Editing a minibinder against a Burkholderiales DjlA domain protein

The starting design is a 67-residue minibinder, modelled with its first helix lying against the target, a co-chaperone DjlA N-terminal domain-containing protein from Burkholderiales.

Target sequence: MRSYPANSPQAAARIVALTVVADGDIGDAETQWLDRLAVHEQLGLARHELHALLDIFCEDLLSSGQLKWADACPVDERTLAELMGEIQDPALRRKLLRLCVELAEVDARVDEGESIVLVAAVEHWGLHHEMFRPSSRN

Starting design: SMTEREALFRYALLHSIAIVHMFEGEPEKLRATIRQIRRLVDDNPDYPKLRAAYERHKAFYEKVLAQ

Co-folded model of the target and the binder:
Amino acid sequence: MRSYPANSPQAAARIVALTVVADGDIGDAETQWLDRLAVHEQLGLARHELHALLDIFCEDLLSSGQLKWADACPVDERTLAELMGEIQDPALRRKLLRLCVELAEVDARVDEGESIVLVAAVEHWGLHHEMFRPSSRN
Amino acid sequence: SMTEREALFRYALLHSIAIVHMFEGEPEKLRATIRQIRRLVDDNPDYPKLRAAYERHKAFYEKVLAQ
């Protein structure tokens, strides 16, 4: 899997791609969701730049290993940790979490991949619910 | 109908969304998400792993909903 600079729009786009990829591909419905939510603008990319990055990501998935239809995560644990580690800026992490939640909420189907990506982001970025108590922020 | 495996993945997704809403200071979205978690558990009463996951965090969910 290629690497991008930490906190780059390219690194951020891959976190979004993980949320929407299924069977090594990103379908037309997912592409329409990304366009409707203006994800490219939120990442500081032109629309065509985001779509090119998604295509590159899908190609990298195919060249880096096996993808199974029943595989809940399109990348192994080491690669997942590397992708999450490329996002270090707290403001970018918050933006990406909001985007991934919005994408998961527009998809009416339960997707094991979406669950794993959001759980991984929460865990790797230290957002466990016990660390954020609502009553302490009144 | 939903299998237990599917219900556990939906639960994990909703719980993670709740954590994000709590982190973002979105209390109405947090409450709405927790209501969705309760509906999921209530709609699937015969899944022991799902009930166990809910019971582990029940005190937190009830505290938020009481606000």

In helix 1, binder Leu13, Ile17, Ile19 and Val20 meet a largely hydrophobic surface. On either side, binder Arg5 pairs with target Glu112, and binder Glu24 with target Arg94 and Arg98. Helix 3 contributes His57 and Phe60.

All structures and binding outcomes here are computed, with no experiment behind them. Edits are to the binder, and each design is built on and compared with the best so far, called the template.

Is p.Lys63Arg a gain, a loss or a wash?

Prediction: A wash, so the template stays. Lys63, in helix 3, only grazes target Ser135, and arginine finds no lasting partner.

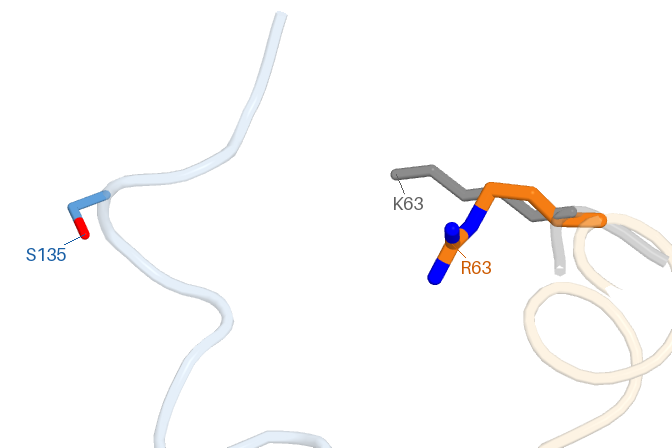
The p.Lys63Arg edit near target Ser135, with the old side chain gray, the new one orange and target residues blue. Here and below, any dashes link polar atoms that lie close in one sampled model; the text follows the consensus of the predictions, so the two can differ.

Does p.Glu24His gain or lose affinity relative to the template?

Prediction: Neither, and the edit is not kept. Histidine gives up the salt bridges to target Arg94 and Arg98, but rests against both, touches Leu97 and hydrogen-bonds to the Arg94 backbone, which may compensate.

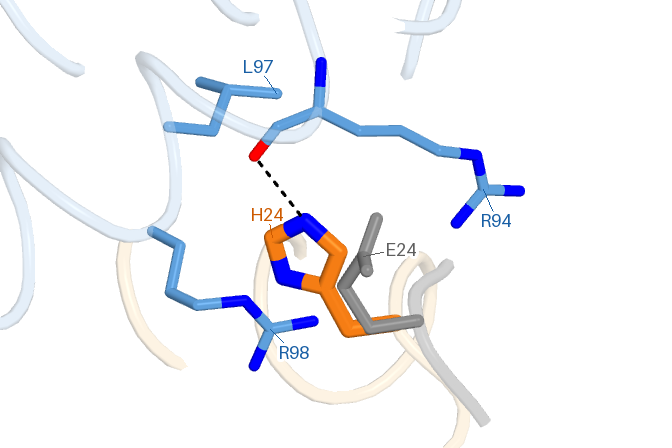
The p.Glu24His edit with target Arg94, Leu97 and Arg98.

In which direction does p.Phe9Ala push binding?

Prediction: Sharply upward, and this becomes the template. Phe9, in helix 1, lies against target Glu112, Ser115 and Ile116, whereas alanine touches Val110. The binder shifts, bringing its Ala12 to target Ser115 and its Ile19 to target Leu97. The bulky ring may have kept the helix from seating well.

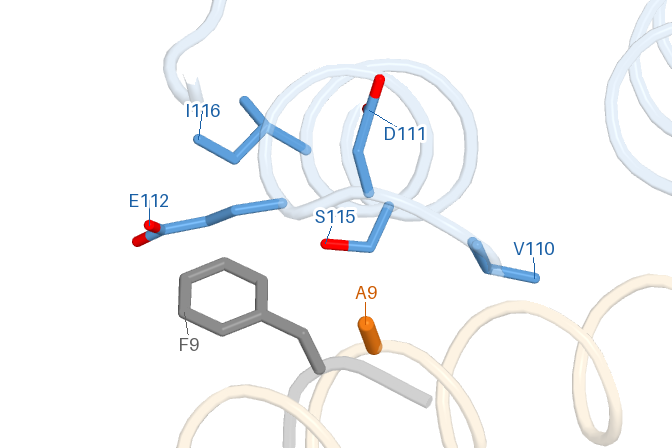
The p.Phe9Ala edit with target Val110, Glu112, Ser115 and Ile116.

Does the binder attach better after p.Ile19Phe and p.His57Lys?

Prediction: No, far less well, and both are dropped. In the template, Ile19 sits against target Leu97 and Val122, while binder His57 has no stable partner. The variant cannot be placed reliably, so contacts cannot assign the blame.

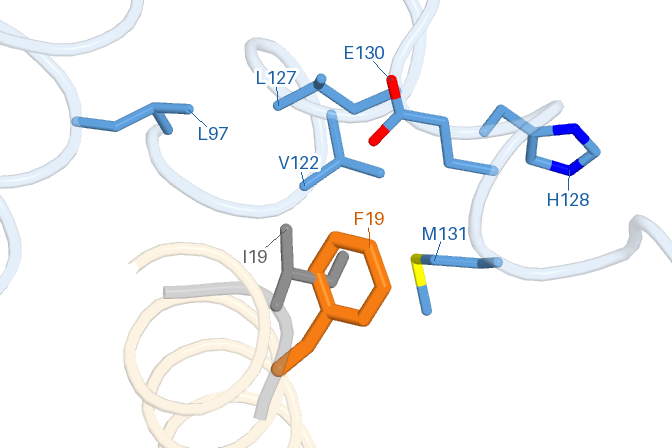
The p.Ile19Phe edit with target Leu97, Val122 and Leu127.

Does p.Ile19Trp damage binding?

Prediction: It does, severely, so Ile19 stays. No dependable bound arrangement emerges. The space by target Leu97 and Val122 probably suits a branched aliphatic side chain better than a large ring, which would also fit the phenylalanine result.

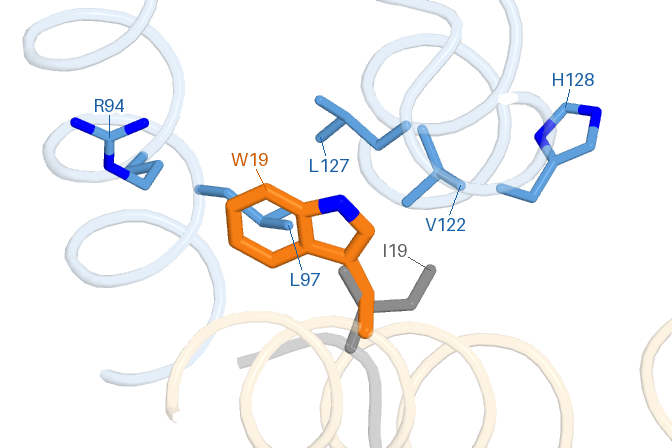
The p.Ile19Trp edit with target Leu97, Val122 and Leu127.

Does p.Leu13Pro amount to a gain, a loss or a wash?

Prediction: A large loss, and Leu13 stays. Leucine contacts target Glu105, Val110 and Leu118, while the variant's placement is uncertain. Proline lacks the amide hydrogen that a helix needs, so it likely distorts helix 1 besides removing that packing.

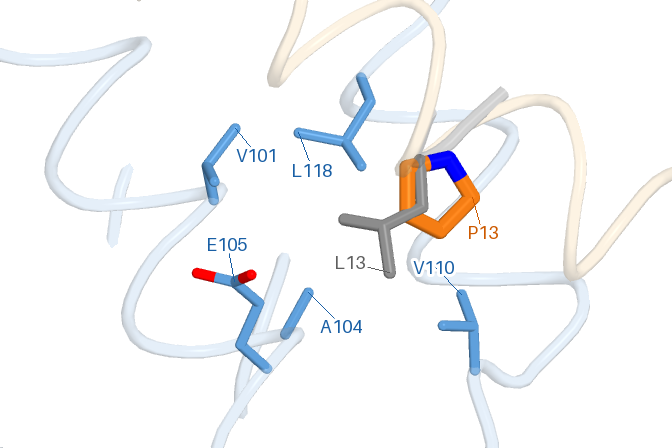
The p.Leu13Pro edit laid onto the template's pose, with target Glu105, Val110 and Leu118.

Is affinity gained or lost with p.Ala12Asp?

Prediction: Much is lost, and the edit is dropped. Ala12 fits against target Ser115, but aspartate only brushes Ser115 and Val119. The binder moves, and its Ile19 leaves target Leu97. This close approach seems to leave little room for a larger, charged group.

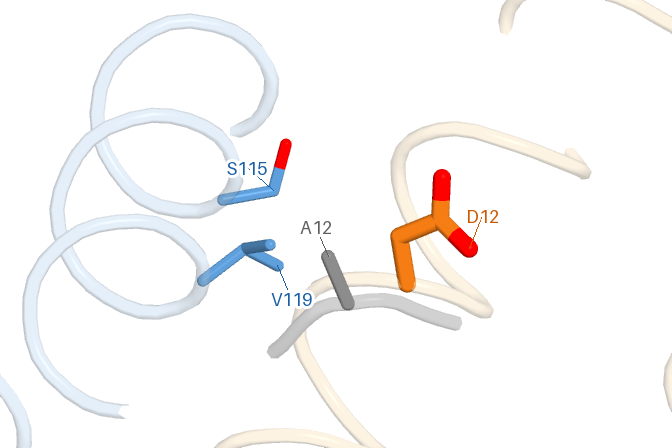
The p.Ala12Asp edit with target Ser115 and Val119.

Which way does p.Lys63Ser move binding?

Prediction: Essentially nowhere, so the template stands. Here Lys63 leans on target Phe132, a contact that serine does not keep. Together with the arginine result, this suggests that position 63 contributes little.

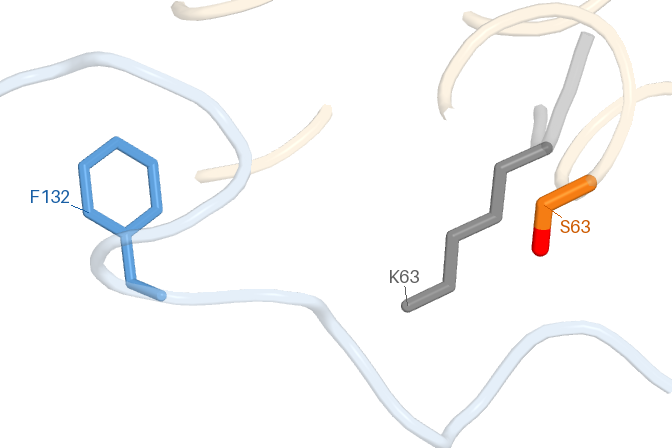
The p.Lys63Ser edit with target Phe132.

After p.Ile17Lys, does the binder hold the target better?

Prediction: Yes, and this is the new template. Ile17 touches target Glu105, whereas lysine forms a salt bridge with it and also lies against Val101. Lysine plausibly suits this boundary by offering hydrocarbon to the valine and positive charge to the glutamate.

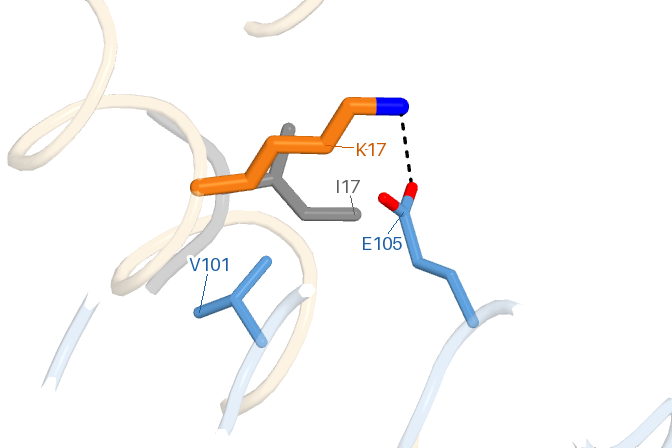
The p.Ile17Lys edit with target Val101 and Glu105.

Do p.His15Asp and p.His57Tyr together harm binding?

Prediction: They do not; binding improves, and both join the template. Beforehand, His15 rests on target Met131 and His57 scarcely reaches target His128. Afterward, Asp15 and Tyr57 both touch and hydrogen-bond to His128, from helices 1 and 3. This shared grip may explain the gain, but neither edit is tested alone.

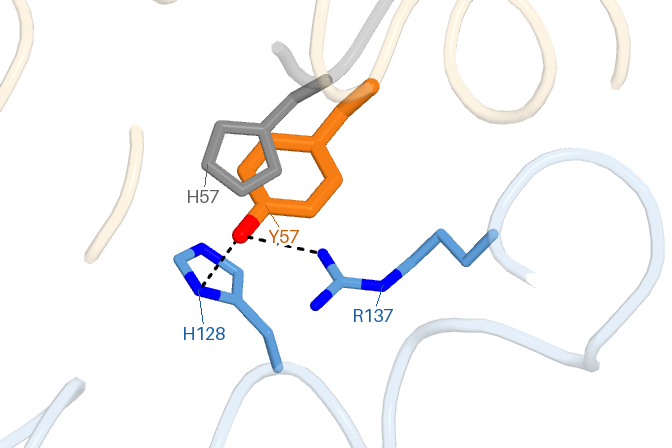
The p.His57Tyr edit with target His128 and Arg137.

Is p.Asp15Pro with p.Arg56Pro a gain, a loss or a wash?

Prediction: A heavy loss, and neither is kept. Target His128 loses its hydrogen bonds to binder positions 15 and 57. Arg56 has no steady contact to give up, and the prolines only skim target Met131 and Phe132. Either could disturb its helix.

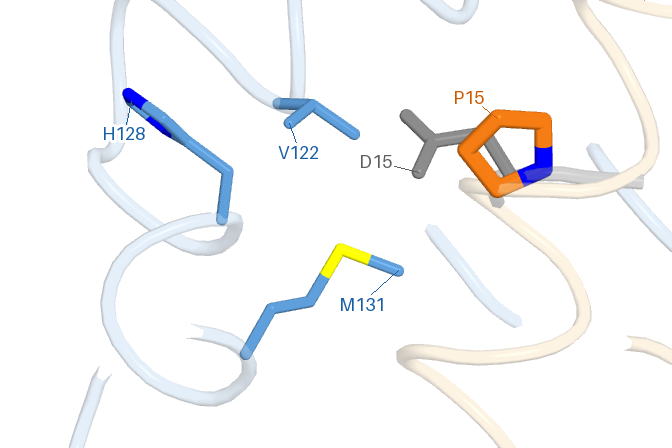
The p.Asp15Pro edit with target Val122, His128 and Met131.

Does the design with p.Ala18Arg and p.Phe23Gln gain or lose affinity?

Prediction: It loses affinity, and the template stays. Ala18 hardly meets target Met131, while arginine hydrogen-bonds to the target His128 backbone. Gln23 hydrogen-bonds to target Glu130 but lacks phenylalanine's contact with Leu127. Packing also thins at binder positions 15, 16 and 19, perhaps outweighing the new bonds. Either edit could be responsible.

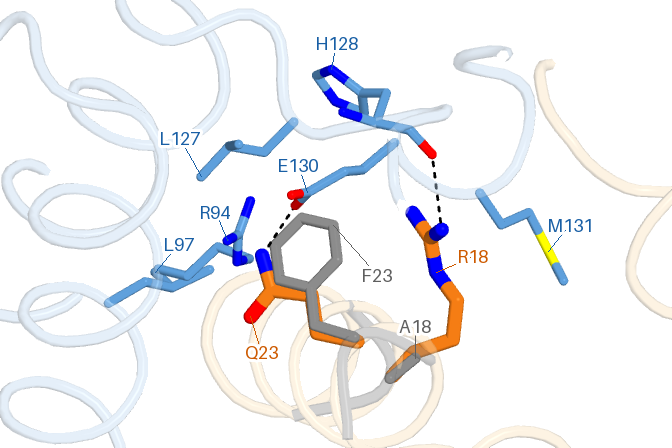
The p.Phe23Gln and p.Ala18Arg edits with target Leu127, His128, Glu130 and Met131.

In which direction do p.Asp15Leu and p.Phe23Glu push binding?

Prediction: Downward, so both are dropped. Leu15 settles on target Met131, and positions 15 and 57 no longer hydrogen-bond to target His128. Glu23 keeps target Arg94 but loses Leu127 and Glu130. Both sets of losses could matter.

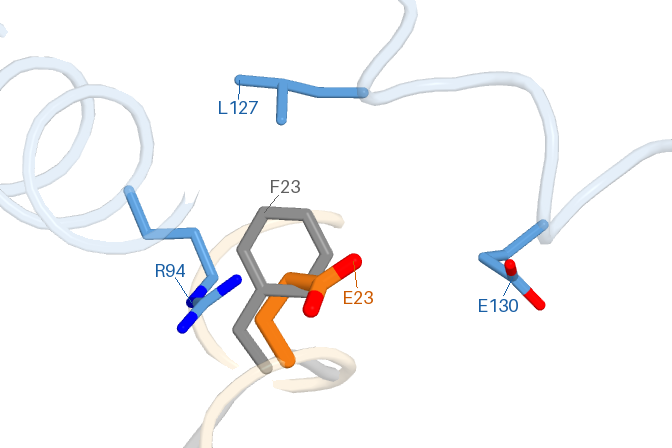
The p.Phe23Glu edit with target Arg94, Leu127 and Glu130.

Does the binder attach better with p.Val20Glu?

Prediction: No, less well, and Val20 stays. Valine nestles against target Leu97 and Arg98, whereas glutamate touches Val101, and binder Leu13 and Ser16 lose target Leu118. A charge is probably unwelcome in this mostly nonpolar stretch.

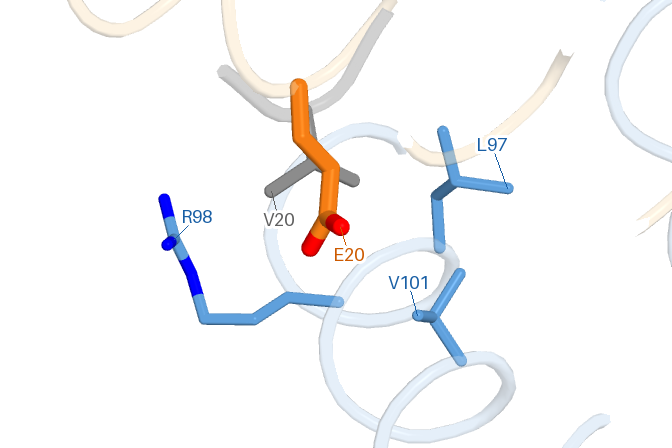
The p.Val20Glu edit with target Leu97, Arg98 and Val101.

Does binding suffer from p.Ala9Asn and p.Met22Asn?

Prediction: No, it holds about steady, and the template is unchanged. Asn9 keeps alanine's contact with target Val110, hydrogen-bonds to its backbone and reaches Glu112 and Ser115. Asn22 touches target Met131, as methionine does. The added contacts bring no evident net benefit.

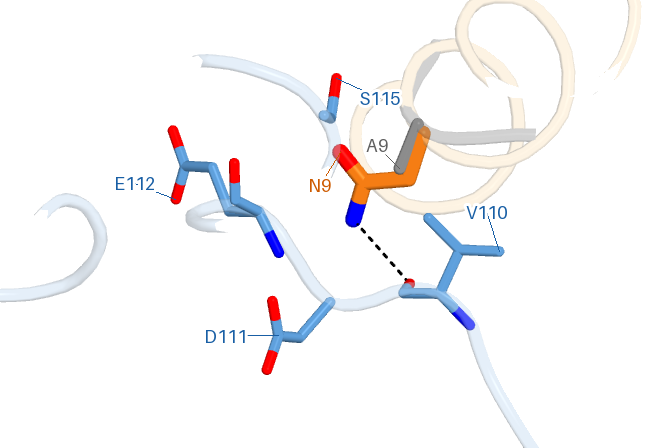
The p.Ala9Asn edit with target Val110, Glu112 and Ser115.

Is p.Ala18Trp a gain, a loss or a wash?

Prediction: A wash, so Ala18 stays. Where alanine just brushes target Met131, tryptophan spreads over His128, Met131 and Phe132. Binder Phe60 loses its own contact with Met131, which may offset the addition.

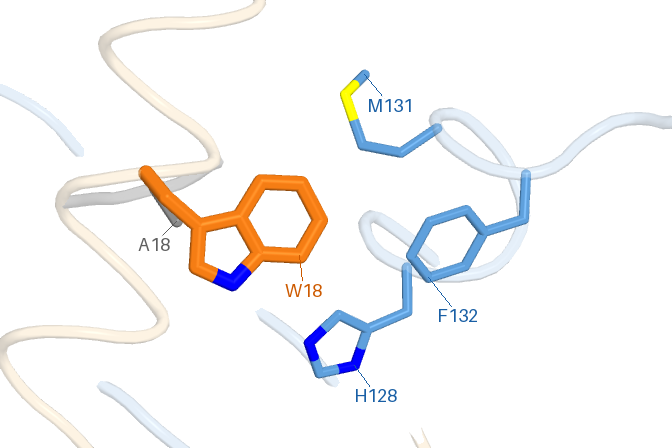
The p.Ala18Trp edit with target His128, Met131 and Phe132.

The best design overall carries p.Phe9Ala, p.His15Asp, p.Ile17Lys and p.His57Tyr. Its interface is confidently modelled, and it is predicted to bind far better than the start.

Final design: SMTEREALARYALLDSKAIVHMFEGEPEKLRATIRQIRRLVDDNPDYPKLRAAYERYKAFYEKVLAQ

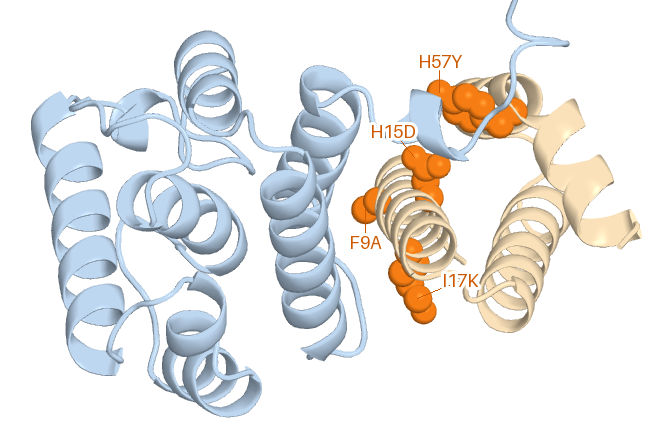
The final complex, with the target pale blue, the binder pale orange and side chains that differ from the start as orange spheres.

For this target, the predictions favor a closely seated helix 1, with small side chains at binder positions 9 and 12 and hydrophobic ones at 13, 19 and 20, facing target Leu97, Val101, Leu118 and Val122. Phenylalanine appears useful at 23 and asparagine tolerable at 9, although both readings rest on paired edits. Around that core, they favor binder Lys17 beside target Glu105, and binder Asp15 and Tyr57 together at target His128.

The predictions disfavor aromatic bulk at binder positions 9 and 19, acidic side chains at 12 and 20, and proline within the contacting helices. Position 63 appears permissive, and extra contacts, such as those of tryptophan at 18, do not by themselves improve predicted binding.